Substitutions in a nanobody designed against a bacterial VOC family protein

The target was a bacterial VOC family protein with the sequence: MTKSDELDVIHHAAIPVTDVAASVIWYQQHFRCVVAYQDATWALLKFANVSLALVTPGQHPPHLGVLHEHAEQFGALTTHRDKTRSIYVPDPDGNQIEIMDTQSVKR

The starting nanobody, numbered sequentially rather than by an antibody scheme, was: EVQLVESGGGLVQPGGSLTLSCAASGSTVSDLVMAWYRQAPGKKRELVAGISIDGVTNYMDSVKGRFTISRDNAKNSVYLQMNSLRAEDTAVYYCAADWYIGFIDWDYWGQGTLVTVSS

Computed backbone of the complex, before any changes:
């Protein structure tokens, strides 16, 4: 019995790259994805099941974005330019987790 | 609420050209990742072309060099210029949109416009 609707959702992963434009080209050549955003320091690629951010680590920390219905339980949320709301928290090993308010991301 | 309306479909001979339009309301296209999909009878819907909020484009291999996706902020519209049309391009074409940091699926879809490439 599948319980995917009762499991939390990883919305995106942000992985480090050294050259954003070159990396975007590599992903476009190898995978069917849509570039959602790109500038000199990061890009966001839309896949069928998850978004992939390509980040320059000195400018943007690598992280996982996780949807949470009660993101505010982790602390005060920041409202971003695109109206999404989230808070970054470290896991026990210091990996950055972006806890995203599901309501602010959904349709 | 973002709403998308496609237009420009029709009957065209092989080798011909058509321009599809997708007019958006409820938001500006500059805030949206936009894509064109198509679905031929009996086939799965497939991505044709996409355009990021900053203008970066991508195309499926079979349409590269023949189709061009573009954005016109003054008309709040996205276009698909289709040249050198082939019978296999026959399909219903759909415009899709999402906020650039949106959820996994495309949030908004148009109702589609039919393109028939036939002698």
């Amino acid at each position: 019995m599948t319980k995917s609707d009762e499991l939390d959702v990883i919305h995106h992963a942000a992985i480090p790259v050294t050259d954003v434009a070159a990396s975007v080209i590599w992903y476009q050549q190898h995978f069917r994805c849509v570039v959602a955003y790109q500038d000199a320091t990061w890009a966001l690629l839309k896949f069928a099941n998850v978004s992939l951010a390509l980040v320059t680590p000195g400018q943007h920390p690598p992280h996982l974005g996780v949807l949470h219905e009660h993101a505010e339980q982790f602390g005060a949320l920041t409202t971003h330019r695109d109206k999404t709301r989230s808070i970054y928290v470290p896991d026990p090993d210091g990996n950055q987790i972006e806890i995203m308010d599901t309501q602010s991301v959904k349709r | 609420e973002v709403q998308l309306v496609e237009s420009g479909g029709g009957l065209v001979q092989p080798g011909g050209s058509l321009t599809l339009s997708c007019a958006a309301s409820g938001s500006t296209v500059s805030d949206l990742v936009m894509a064109w999909y198509r679905q031929a009878p009996g086939k799965k819907r497939e991505l044709v072309a996409g355009i990021s909020i900053d203008g970066v484009t991508n195309y499926m291999d079979s349409v590269k060099g023949r189709f061009t996706i573009s954005r016109d902020n003054a008309k709040n519209s996205v276009y698909l210029q289709m040249n050198s049309l082939r019978a296999e391009d026959t399909a219903v074409y759909y415009c899709a949109a999402d906020w650039y940091i949106g959820f996994i699926d495309w949030d908004y879809w148009g109702q589609g416009t039919l393109v028939t490439v036939s002698s």

All structures and binding effects were computed, and would need experimental confirmation.

The first variant carried Ile53→Leu in CDR2, and of the two designs, its parent, the starting nanobody, was the better predicted binder. Ile53 had formed a backbone-to-backbone hydrogen bond with target Ala36 and rested against target Tyr37. The variant could not be placed reliably on the target. A β-branched residue such as isoleucine may better support the extended backbone needed to pair with this target strand.

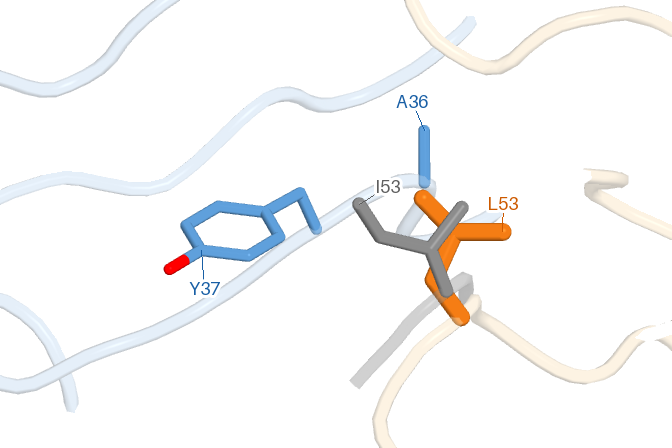
Ile53→Leu is shown with the old side chain in gray, the new one in orange, and target Ala36 and Tyr37 in blue. Throughout, dashed lines are the polar contacts of just the one model drawn; the text counts only contacts that most of the models share.

Under Ile51→Leu and Ser52→Arg in CDR2, combined with Ile101→Thr in CDR3, predicted binding was worse. In the parent, Ile51 only grazed target Val35, Ser52 lay against target Val35 and Ala36, and Ile101 contacted target Leu44 and Asp82. The variant's position was uncertain. Crowding by arginine or loss of nonpolar surface with threonine was plausible, but the effects could not be separated.

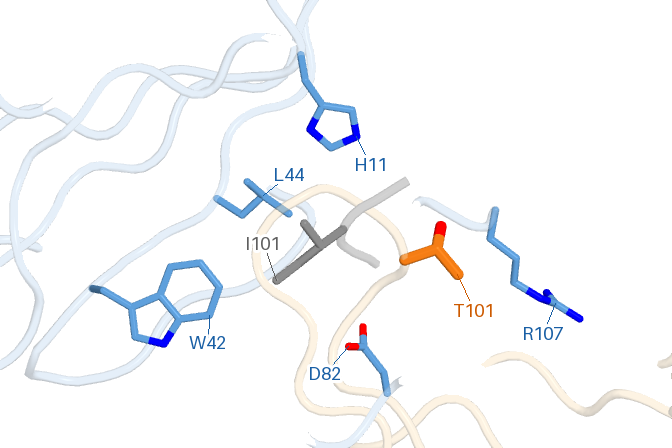
Ile101→Thr is shown with target His11, Trp42, Leu44, Asp82 and Arg107.

For this binder, Asp98→Gln in CDR3 was predicted to hinder binding. Asp98 had formed a salt bridge with target Lys46. No dependable model of the new complex emerged, but neutral glutamine could not have preserved that charge pairing, which probably explained the decline.

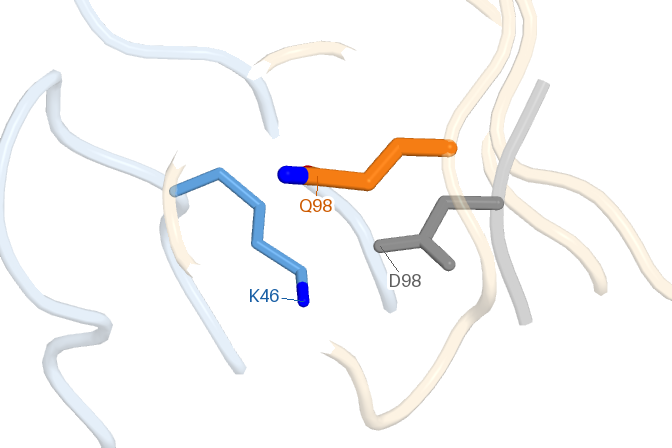
Asp98→Gln is shown beside target Lys46.

Between the parent and the CDR2 variant Asn58→Ile, the prediction favored the parent. Asn58 had hydrogen-bonded to the backbone of target Cys33. The new contacts were unresolved, although a hydrocarbon side chain would probably have left that backbone group without a polar partner.

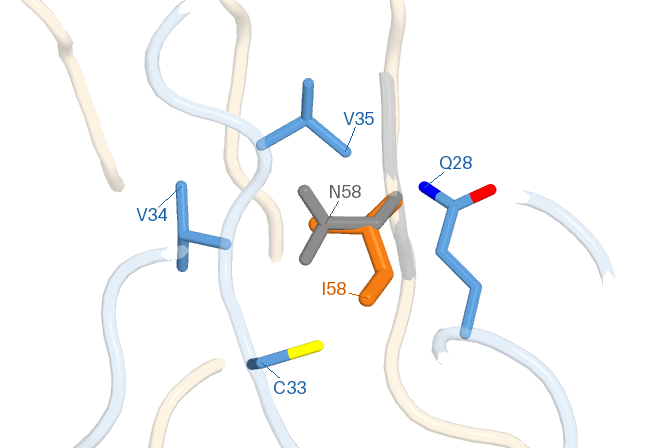
Asn58→Ile is overlaid on the parent's pose, with target Gln28, Cys33, Val34 and Val35.

With Ile101→Val, computed binding was weaker. Ile101 had rested against target Leu44 and Asp82, whereas the variant had no well-defined placement. Valine retained the branching but was one carbon smaller, suggesting that this CDR3 position needed the reach of isoleucine.

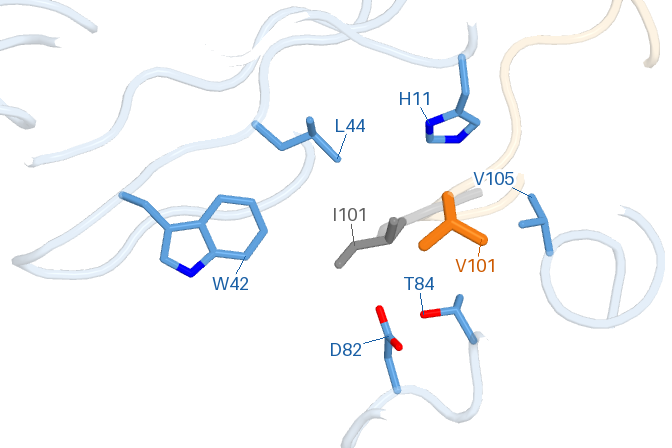
Ile101→Val is shown among target His11, Trp42, Leu44, Asp82, Thr84 and Val105.

The CDR3 substitution Phe103→Tyr was predicted to help binding. Phe103 had contacted target Val9 and Leu67 and made a backbone hydrogen bond to target Lys46. Tyr103 kept the Leu67 contact and exchanged the others for target Val105 and Arg107, while binder Trp99 gained contact with target Lys106. The hydroxyl may have suited the ring to this partly polar target loop. This variant became the parent.

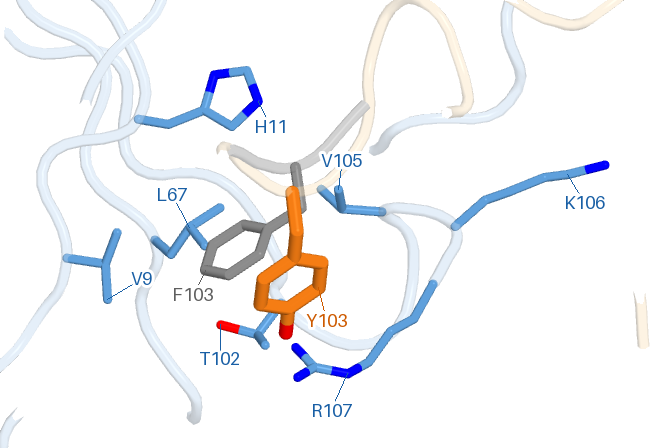
Phe103→Tyr is shown with target Val9, His11, Leu67, Thr102, Val105, Lys106 and Arg107.

Of the new parent and its Ser52→Leu variant, the parent was by far the better predicted binder. Ser52 had fitted against target Val35 and Ala36, and no reliable binding geometry was found with leucine. Although these neighbors were nonpolar, there was probably too little room beside the strand for a larger side chain.

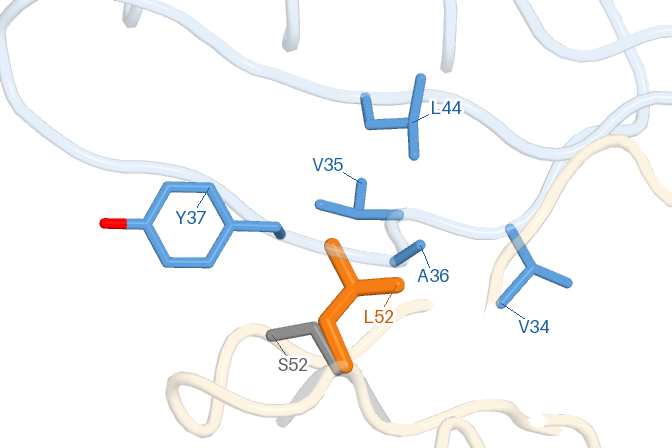
Ser52→Leu is overlaid on the parent's pose, with target Val34 through Tyr37 and Leu44.

Under Trp106→Phe in CDR3, modelled binding was far worse. Trp106 had lain against target Val34 and Lys46, and the position of its replacement remained uncertain. Aromatic character alone appeared insufficient, perhaps because the broader indole was needed to cover both residues.

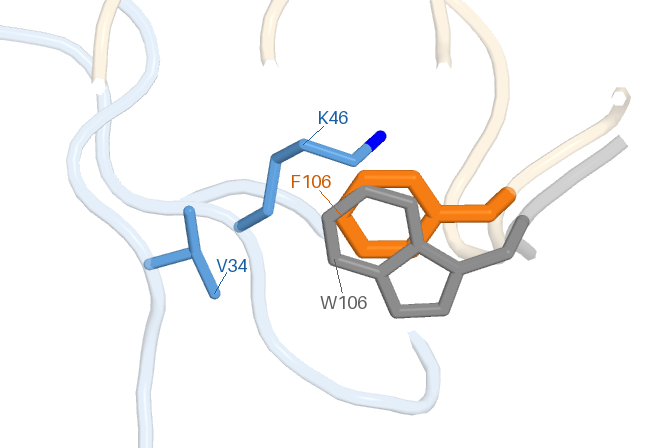
Trp106→Phe is shown beside target Val34 and Lys46.

Ile53→Leu, now made in the Tyr103 parent, again hindered predicted binding. The parent's contacts with target Ala36 and Tyr37 gave way to a poorly defined complex, so the preference for isoleucine appeared to persist despite the change in CDR3.

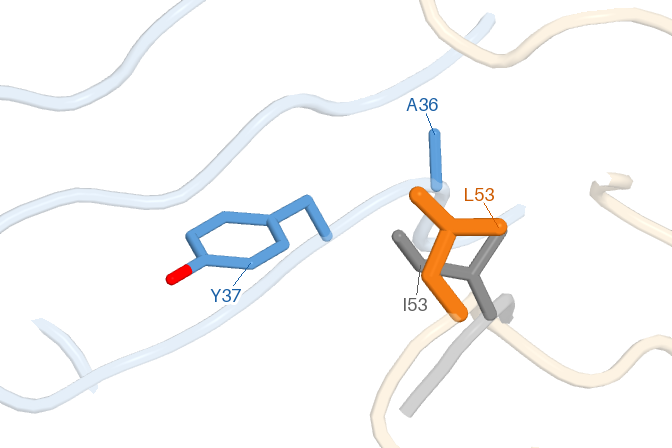
Ile53→Leu is shown beside target Ala36 and Tyr37.

Between the parent and the CDR3 variant Ile104→Gly, the prediction strongly favored the variant. Gly104 kept the backbone hydrogen bond to target Lys46 but gave up the isoleucine's contacts with target Asn49 and Val50. Binder Tyr100 gained a hydrogen bond to target Asp82, and the backbone bond to target His11 passed from binder Gly102 to Ile101. Binder Tyr103 reached target Val9, while it and binder Tyr108 lost interactions with target Arg107. Glycine's small size and backbone freedom may have let the whole loop settle more favorably. The substitution was carried forward.

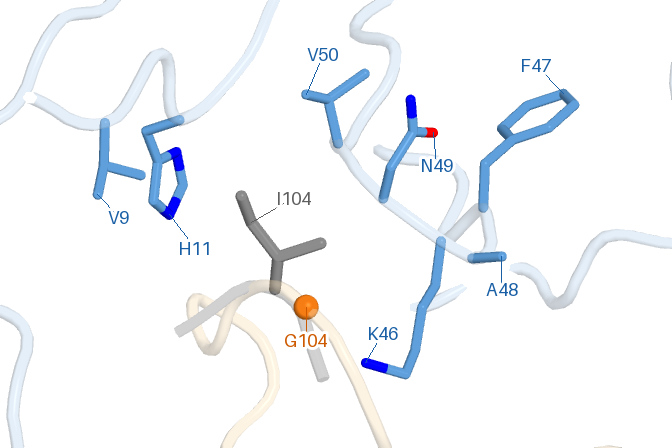
Ile104→Gly is shown with target Val9, His11 and Lys46 through Val50.

With Trp99→Glu in CDR3, predicted binding was much weaker than in the new parent. Trp99 had covered target Thr84, Val105 and Arg107, whereas Glu99 made only a backbone hydrogen bond to target Lys46. Binder Ser52, Thr57 and Gly104 lost backbone bonds to target Val35, Gln28 and Lys46, respectively. New contacts from binder Val33 and Asp98 to target Lys46, and from Tyr100 to target Leu44, apparently could not replace the aromatic packing.

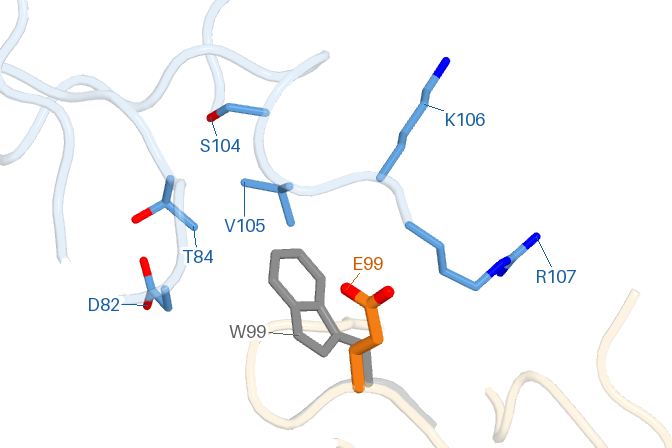
Trp99→Glu is shown with target Asp82, Thr84 and Ser104 through Arg107.

Together, Ser52→His, Asn58→Met and Trp106→Tyr were predicted to hinder binding severely. In the parent, Ser52 paired with the backbone of target Val35, Asn58 bonded to the backbone of target Cys33 and Val35, and Trp106 covered target Val34 and Lys46. The variant yielded no trustworthy arrangement. All three positions had been sensitive to single substitutions, so any could have contributed.

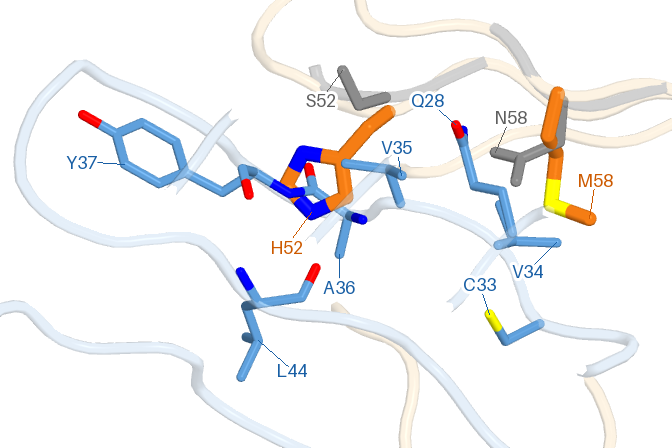
Asn58→Met and Ser52→His are overlaid on the parent's pose, with target Gln28, Cys33 through Tyr37 and Leu44.

Of the parent and a variant combining Asp54→Gly, Asn58→Arg and Gly104→Asp, the parent was expected to bind better. Asp54 in CDR2 had touched target Gln38 and hydrogen-bonded to its backbone, while Gly54 made no consistent contact. Arg58 bonded to the backbone of target Gln28 and Cys33 rather than Cys33 and Val35, and Asp104 retained the backbone bond to target Lys46. Binder Asp105 gained backbone pairing with target Ala48, but binder Ser52 and Thr57 lost their backbone bonds. Losing the Gln38 contact or restoring a side chain at position 104 may have been costly, though neither was tested alone.

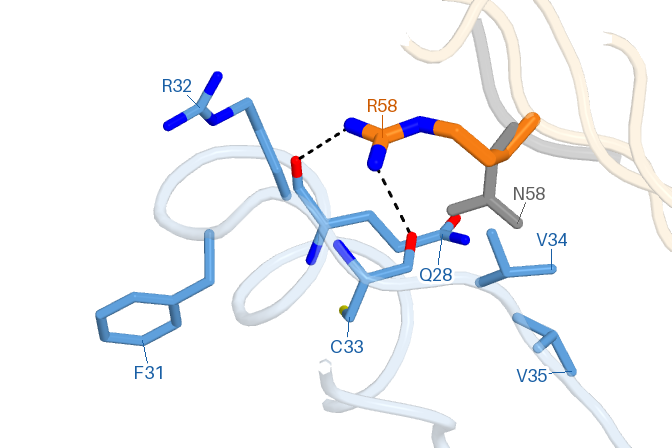
Asn58→Arg is shown with target Gln28 and Phe31 through Val35.

Under Ser52→His alone, computed binding was far worse. The serine's close fit against target Val35 and Ala36 was replaced by an uncertain placement. As with leucine, bulk was the likely cause, and this substitution could have accounted for much of the decline in the triple variant that contained it.

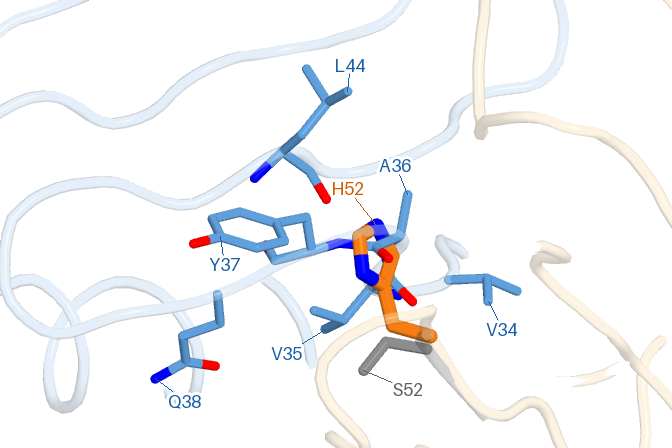
Ser52→His is overlaid on the parent's pose, with target Val34 through Gln38 and Leu44.

For this binder, Tyr100→Arg in CDR3 greatly hindered predicted binding. Tyr100 had contacted target Ala36, Tyr37 and Asp82, hydrogen-bonding to the last. Arg100 formed a salt bridge with Asp82 and still touched Tyr37, but no longer met Ala36. Binder Ser52, Thr57 and Asn58 also lost hydrogen bonds. The new charge pair apparently did not compensate for a ring that offered both flat packing surface and a hydroxyl.

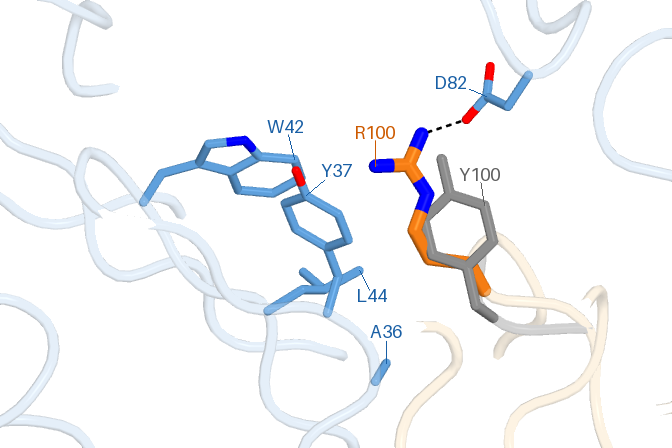
Tyr100→Arg is shown with target Ala36, Tyr37, Trp42, Leu44 and Asp82.

Between the parent and a variant combining Asp54→Asn, Asn58→Arg and Trp99→Tyr, the better predicted binder was the variant. Asn54 preserved the bond to the backbone of target Gln38 and lay against target Tyr37. Arg58 again bonded to the backbone of target Gln28 and Cys33. Tyr99 kept a ring against target Arg107, exchanging target Thr84 and Val105 for Lys106. Elsewhere, binder Asp98 gained packing against target Lys46, Tyr100 shifted from target Tyr37 to Leu44, and Tyr103 added a backbone bond to target Arg107. The backbone bonds of binder Ser52 and Thr57 were lost here too, suggesting that they were dispensable. All three substitutions were retained, but none could be credited individually.

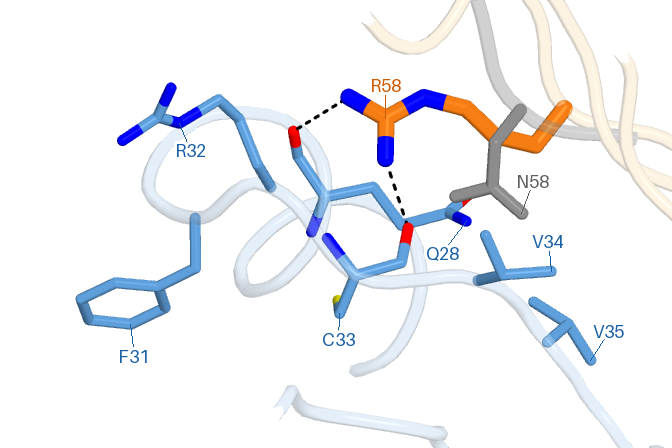
Asn58→Arg is shown beside target Gln28, Phe31, Arg32, Cys33, Val34 and Val35.

This variant ranked best overall and was predicted to bind far better than the starting nanobody, with a confidently modelled interface. It carried Asp54→Asn, Asn58→Arg, Trp99→Tyr, Phe103→Tyr and Ile104→Gly, giving the sequence: EVQLVESGGGLVQPGGSLTLSCAASGSTVSDLVMAWYRQAPGKKRELVAGISINGVTRYMDSVKGRFTISRDNAKNSVYLQMNSLRAEDTAVYYCAADYYIGYGDWDYWGQGTLVTVSS

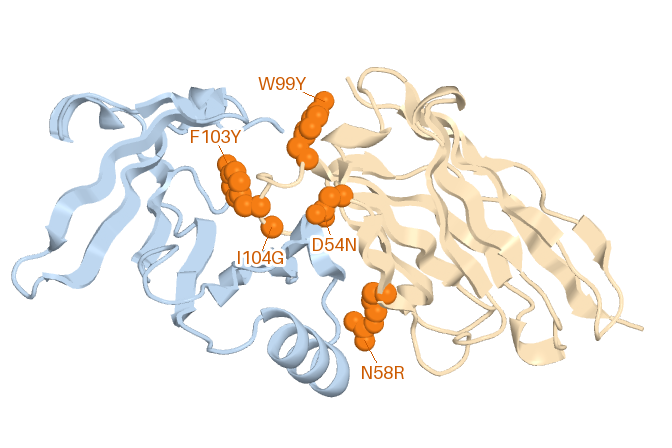
The whole final complex is shown with the target in pale blue, the binder in pale orange, and side chains that differ from the start as orange spheres.

Overall, the predictions favored a binder whose CDR2 lay closely along the target strand from Val34 to Gln38. This called for a small serine at binder position 52, isoleucine at 53, and polar side chains able to bond to the target backbone at 54 (aspartate or asparagine) and 58 (asparagine or arginine). In CDR3, they favored Asp98 opposite target Lys46, an aromatic residue at 99 and tyrosine at 103 against the target's Val105 to Arg107 loop, and Tyr100 bonded to target Asp82. Isoleucine at 101, glycine at 104, and Trp106 across target Val34 and Lys46 completed the preferred interface. The predictions argued against bulk at 52, leucine at 53, a nonpolar residue at 58, loss of the charge at 98, charged replacements for the rings at 99 and 100, and smaller side chains at 101 and 106.